The target was a bacterial DUF302 domain-containing protein.

Target sequence: MLYTVESRKPVATICEDLAKACAEEKFGLLAVYDLMEKMREKGIEFGGECVIFEVCNPLKALQMLEKNPELSTVLPCRIAVFRASDGRMRISAIRPTALMEFYGSVDLQGAAAEVEKTLKKIVDRAAR

Starting binder sequence: NSYESTREELKAILRRLRDEVREEAEKFDDIEALQIAMIAFAFIAQVVFPSHSERINELESEFFRAKDEESKKESVNELRSYVDELLR

Backbone model:
């Protein structure tokens, strides 16, 4: 289950606002994938805009992984910024509470809800 | 093309963040503001230069591990210098 917000801003402005929103919440960037660049490197023309960001608060991620190492399959938080078919940019992430529901991890539902609140703030501010 | 225009916009943003982190480090009167400036600077540096993410993250981590003002300022200068080389 996704959390998605639209934006009329250019991708560079979304990236800056995402960076500032993450910084204020102490979320750092662990990895970024520019799919257009990646496809071009392989000789494939990709006409769309899609950038994938993997972000986390390292201390909170460590606490979660220490309790359940299997969460390494779903952390860090992944945020996608892409252009939809209607020409508008979208910022989308899987909700942490939806992931924990899939895992059946009752002990982690509270932590997932806290992360999800922060993630929604970050996405909203990046879109706005 | 729009890819090249986006990259130039991101580089302009990166230069502004480079200046902001320098200004916060020179003032050194609000450690939280400096930490936020460092995170945002490292974030955009990785967006512009994703193949350098490992080194950028390492330099950012050195800043957070540094325990005094002088060591933190040195870490800021190391990351700024690294990014300056990439922007040339």
């Amino acid at each position: 289950m996704l959390y998605t917000v639209e934006s009329r801003k250019p991708v560079a402005t979304i990236c800056e606002d995402l960076a500032k929103a993450c910084a204020e919440e102490k979320f750092g960037l662990l990895a970024v994938y520019d799919l257009m660049e990646k496809m071009r490197e392989k000789g494939i023309e990709f006409g769309g805009e899609c950038v994938i960001f993997e972000v986390c608060n390292p201390l909170k991620a460590l606490q979660m992984l220490e309790k359940n190492p299997e969460l390494s399959t779903v952390l860090p938080c992944r945020i996608a910024v892409f252009r939809a078919s209607d020409g508008r940019m979208r910022i989308s992430a899987i909700r942490p509470t939806a992931l924990m529901e899939f895992y059946g991890s009752v002990d982690l539902q509270g932590a997932a809800a806290e992360v999800e609140k922060t993630l929604k703030k970050i996405v909203d501010r990046a879109a706005r | 093309n729009s890819y090249e225009s986006t990259r130039e916009e991101l580089k302009a943003i990166l230069r502004r963040l480079r200046d902001e982190v320098r200004e916060e480090a020179e003032k050194f009167d609000d450690i939280e503001a400096l930490q936020i400036a460092m995170i945002a600077f490292a974030f955009i540096a990785q967006v512009v230069f994703p193949s350098h993410s490992e080194r950028i993250n390492e330099l950012e981590s050195e800043f957070f591990r540094a325990k005094d003002e002088e060591s933190k300022k040195e870490s800021v200068n190391e990351l700024r210098s690294y990014v300056d080389e990439l922007l040339r």

All structures and changes in binding were computed, not measured.

## Mutant 1

Introduced into the binder, I13A left the predicted affinity about the same. In helix 1, I13 had rested against target A12 and E16. Alanine kept only the E16 contact, and binder I44 also came to touch E16, so the larger side chain appeared dispensable. The starting design remained the parent sequence.

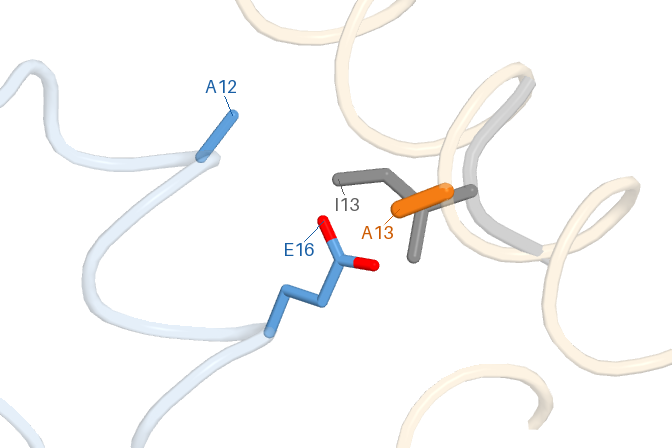
I13A beside target A12 and E16, with the old side chain in gray, the new one in orange and target residues in blue. These views use one predicted model apiece and draw its polar contacts as dashes; a bond that most other predictions lack is treated as absent in the text.

## Mutant 2

With L10T, the modelled association deteriorated. Leucine in helix 1 had packed against target A12, which threonine only grazed, and binder E9 lost its own contact with A12. The smaller, more polar side chain probably covered this nonpolar spot less well, and it was not kept.

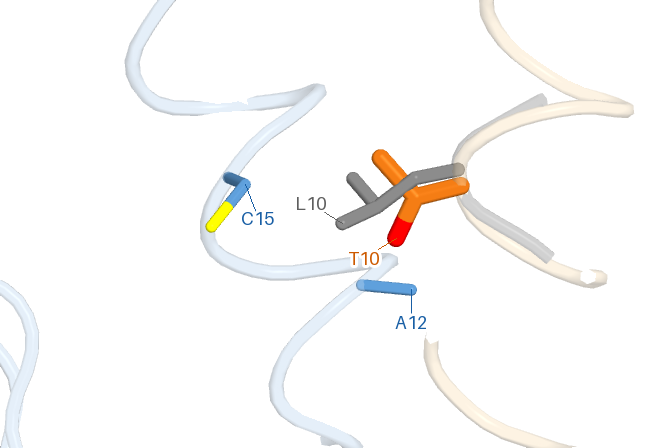
L10T beside target A12 and C15.

## Mutant 3

The I13T+N57D mutant was predicted to fall far below the parent sequence. T13 kept target E16 but lost A12, while D57 in helix 3 lost asparagine's faint contact with target L29 and L30. The binder shifted, gaining a hydrogen bond to target E49 and a salt bridge to E37, but its E9, F43 and I44 parted from target A12, C22 and A19, respectively. Neither substitution could be blamed alone, and both were dropped.

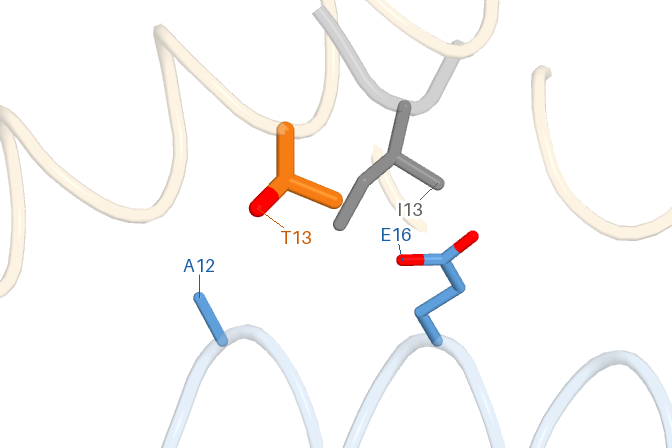
I13T beside target A12 and E16.

## Mutant 4

R16N+I44L severely compromised the predicted affinity. In the parent sequence, R16 in helix 1 formed a salt bridge with target E16, and I44 in helix 2 lay against target C15 and A19. The mutant could not be placed reliably on the target, so its contacts were unknown. The lost charge, the altered branching or both may have mattered, and neither substitution was retained.

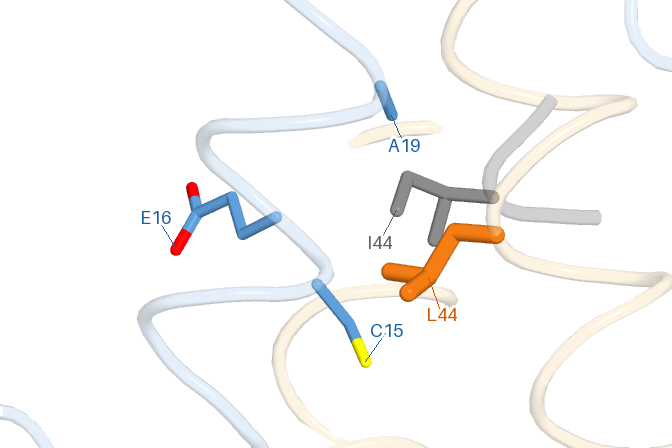
I44L beside target C15, E16 and A19.

## Mutant 5

With I36K, the computed association improved. Lysine preserved the packing of this helix 2 position against target A23 and E24 and added a salt bridge to E24, while binder V47 gained a contact with target F53. Lysine plausibly suited the site because its hydrocarbon stem could still pack while its amine paired with the acid. I36K entered the parent sequence.

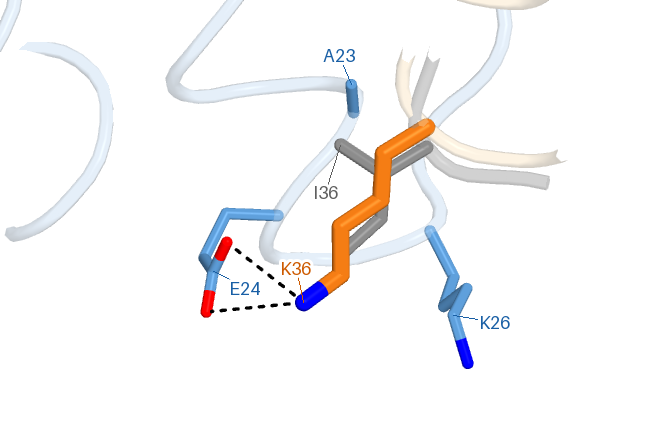
I36K beside target A23, E24 and K26.

## Mutant 6

Carrying I13L, the binder greatly underperformed the parent sequence in the prediction. Isoleucine had contacted target A12 and E16, whereas the leucine mutant had no dependable binding mode. Since alanine had been tolerated, albeit before I36K, an ill-fitting leucine seemed likelier than a strict need for isoleucine. I13 was retained.

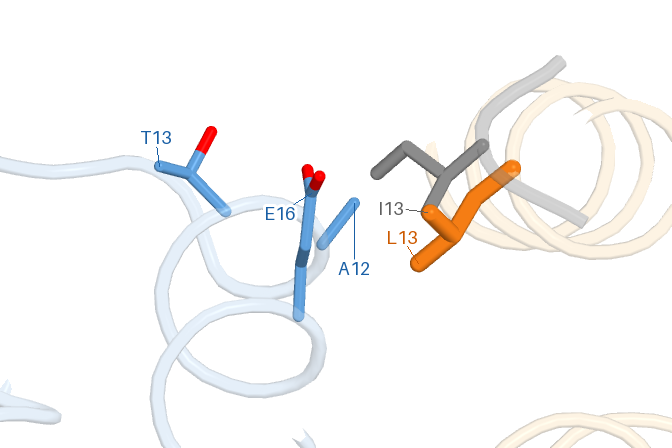
I13L beside target A12, T13 and E16.

## Mutant 7

Introducing L10M lowered the predicted affinity. Methionine maintained the contact with target A12 and also reached C15, so the contacts did not explain the decline. Together with L10T, the result suggested a preference for leucine's compact, nonpolar shape, and L10 stayed.

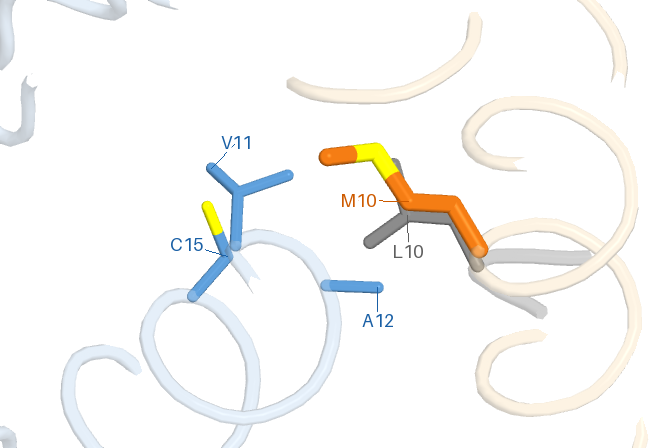
L10M beside target V11, A12 and C15.

## Mutant 8

With Y3R, the modelled association strengthened. Near the start of helix 1, tyrosine had packed against target M36 and R40 and hydrogen-bonded to E37. Arginine instead sat close to the positive charge of target R40, which by itself did not account for a gain. The nearby target acids D34, E37 and E45 may have offset that repulsion. Y3R was carried forward.

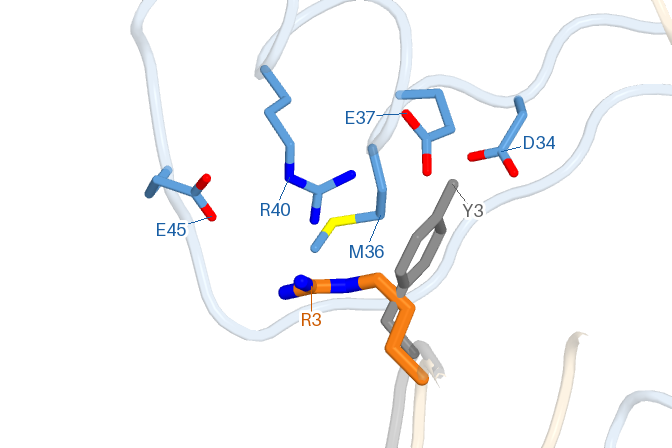
Y3R among target D34, M36, E37, R40 and E45.

## Mutant 9

The R3F mutant was computed to bind less well than the parent sequence. Phenylalanine removed the positive charge near target R40 and lay against target D34 and M36. As arginine had now surpassed two aromatic residues, charge seemed more useful than ring packing in this largely acidic region. R3 was kept.

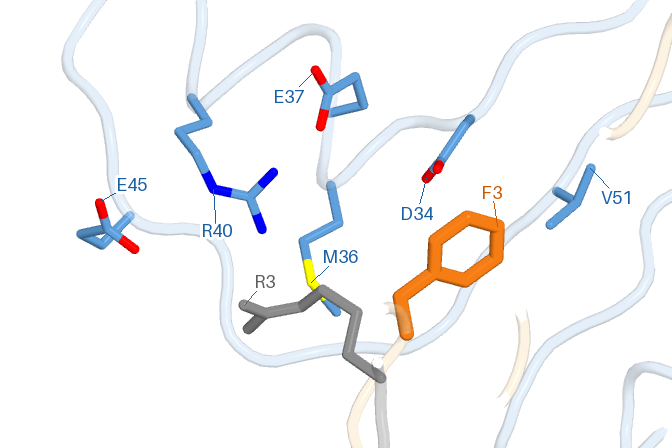
R3F among target D34, M36, E37, R40, E45 and V51.

## Mutant 10

Introduced together, L17H+I39M raised the predicted affinity. In helix 1, leucine had only brushed target K20, whereas histidine packed against it and hydrogen-bonded to target E16. In helix 2, methionine kept isoleucine's contact with target A23 and extended to K26. Binder V47 also replaced I44 against target C15, and binder R16 no longer lay near the like charge of target K20.

The added hydrogen bond and the longer reach could each have helped, but their effects were not separated. Both substitutions joined the parent sequence.

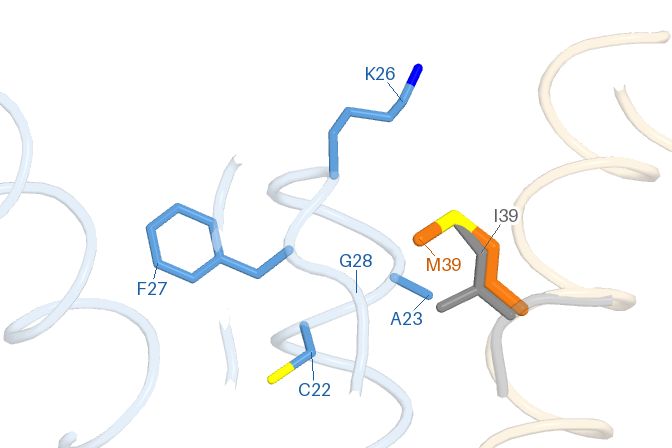
I39M beside target C22, A23, K26, F27 and G28.

## Mutant 11

With H17S, the computed association weakened. Serine made no lasting contact, giving up both the hydrogen bond to target E16 and the packing against K20. Polarity alone therefore seemed insufficient without the length to reach these residues. H17 was retained.

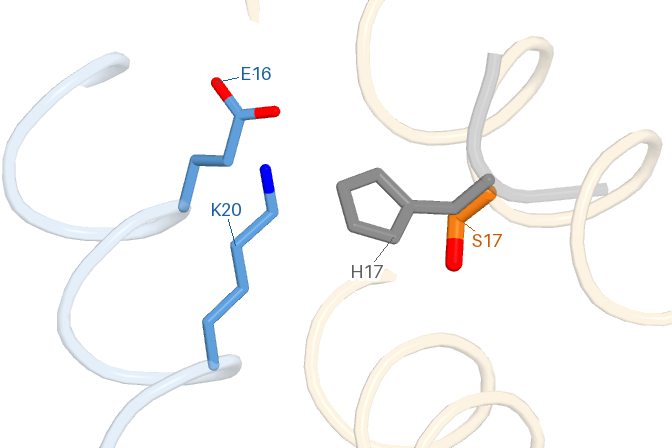
H17S beside target E16 and K20.

## Mutant 12

The E9L+F43L mutant fared far worse than the parent sequence in the prediction. E9 in helix 1 had touched target A12, and F43 in helix 2 had nestled among target L18, A19, C22, L29 and F53. No reliable complex emerged for the mutant. Poorer filling of that hydrophobic site was a plausible cause, although E9L could also have contributed. Both were discarded.

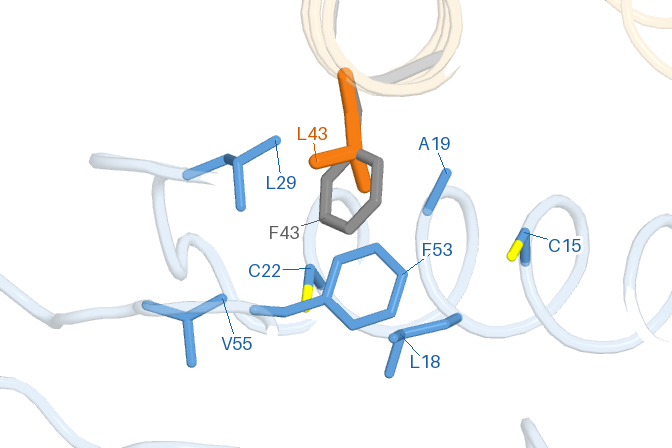
F43L, overlaid on the parent sequence's pose, among target C15, L18, A19, C22, L29, F53 and V55.

## Mutant 13

A40S essentially conserved the predicted affinity. Alanine in helix 2 had made glancing contact with target A19 and A23, and serine did likewise while also skimming K20. Binder R3 gained a salt bridge to target D34, without evident net benefit. The site apparently had room for a hydroxyl, but the substitution was not adopted.

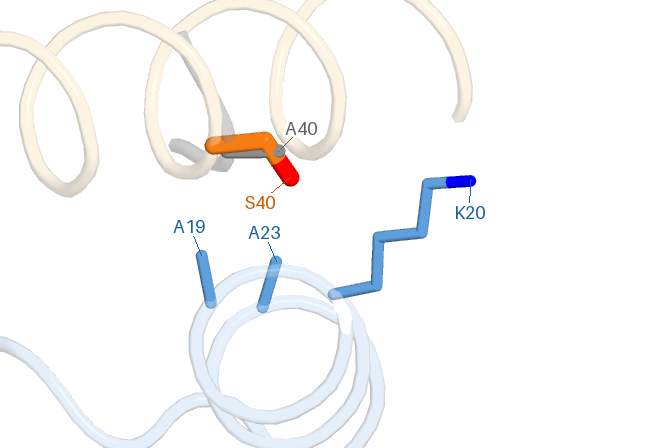
A40S beside target A19, K20 and A23.

## Mutant 14

With F43S, the modelled association deteriorated sharply. Serine still touched target A19 and L29 but lost L18, C22 and F53, and binder K36 no longer packed against target A23. A new hydrogen bond from binder Q46 to the backbone of target L29 did not compensate. This single substitution pointed to a need for a large hydrophobic side chain, and F43 stayed.

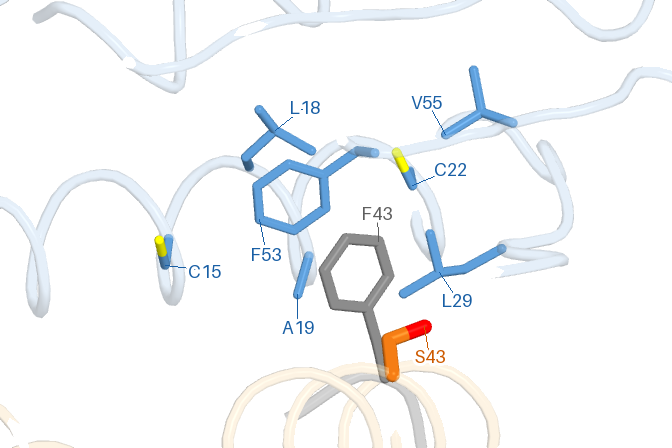
F43S among target C15, L18, A19, C22, L29, F53 and V55.

## Mutant 15

Bearing E32R, the binder was predicted to underperform the parent sequence. Glutamate in helix 2 had scarcely reached target K26, and arginine placed a positive charge close to that lysine. Repulsion was the likely cost, since charges can interact without tight packing. E32 was kept.

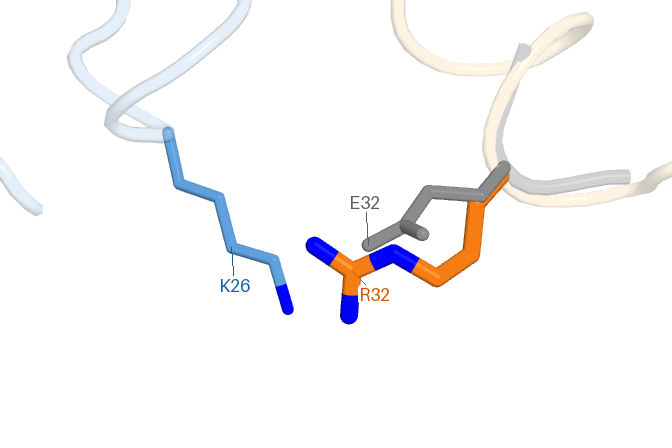
E32R beside target K26.

## Mutant 16

Introducing R16W greatly reduced the predicted affinity. The salt bridge to target E16 disappeared, and tryptophan found no stable partner. The binder also moved, and its H17 lost contact with target K20. Consistent with R16N+I44L, this suggested that the charge pair helped to position helix 1. R16 was retained.

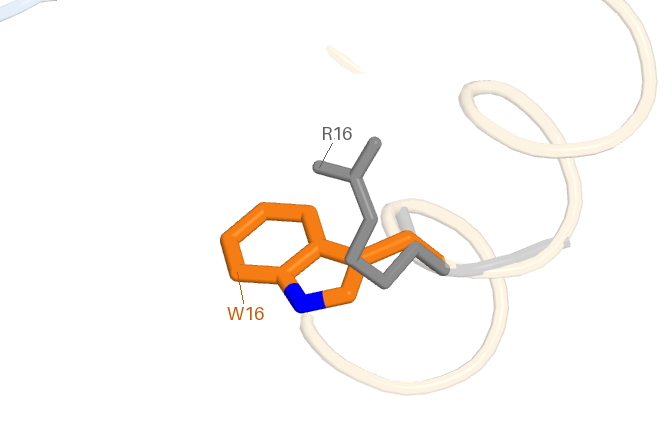
R16W, with the parent binder overlaid on the new pose and no target residue near enough to be drawn.

## Mutant 17

With R7F+A40Y, the computed association became much weaker. R7 in helix 1 had formed a salt bridge with target E37, despite lying near target R40, while phenylalanine made no persistent contact. Y40 pressed against target K20 and A23, where alanine had sat lightly by A19 and A23. Binder H17, K36 and M39 lost their packing with target K20, A23 and K26, respectively, although binder R3 gained salt bridges to target D34 and E37.

Tyrosine may have crowded out its neighbours, but its effect could not be distinguished from the loss of R7. Neither substitution was kept.

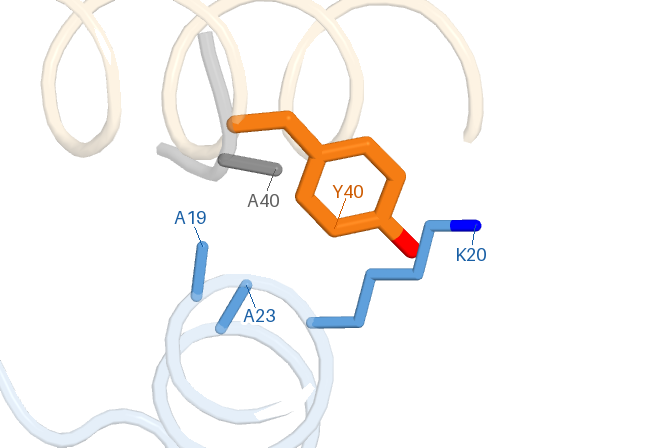
A40Y beside target A19, K20 and A23.

## Final design

The best design carried Y3R+L17H+I36K+I39M and was predicted to bind far better than the starting binder, with a confidently modelled interface.

Final binder sequence: NSRESTREELKAILRRHRDEVREEAEKFDDIEALQKAMMAFAFIAQVVFPSHSERINELESEFFRAKDEESKKESVNELRSYVDELLR

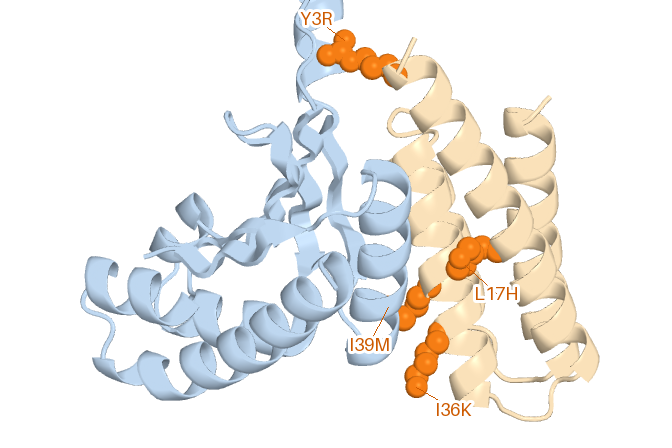
The final complex, with the target in pale blue, the binder in pale orange and the side chains that differ from the start as orange spheres.

In binder helix 2, the predictions favored a large hydrophobic anchor, F43, seated among target L18, A19, C22, L29 and F53. Binder I44, Q46 and V47 packed around it, against target A19, L29 and C15. Lysine was preferred at position 36, where it both packed and paired with target E24, and a small residue, alanine or serine, suited position 40.

In helix 1, they favored R16 and H17 facing target E16, and leucine at position 10 against target A12. The gain with H17 was seen only alongside M39, which spanned target A23 and K26. Arginine was preferred to aromatic residues at position 3 and formed a salt bridge with target E45 in the final complex, while binder R7 paired with target E37.

The predictions argued against shrinking F43 or H17, removing the charge of R16, replacing L10 with threonine or methionine, placing leucine at position 13, or presenting a positive charge to target K26 from position 32. A bulky residue at position 40 and the loss of R7 were also disfavored, although only tested together.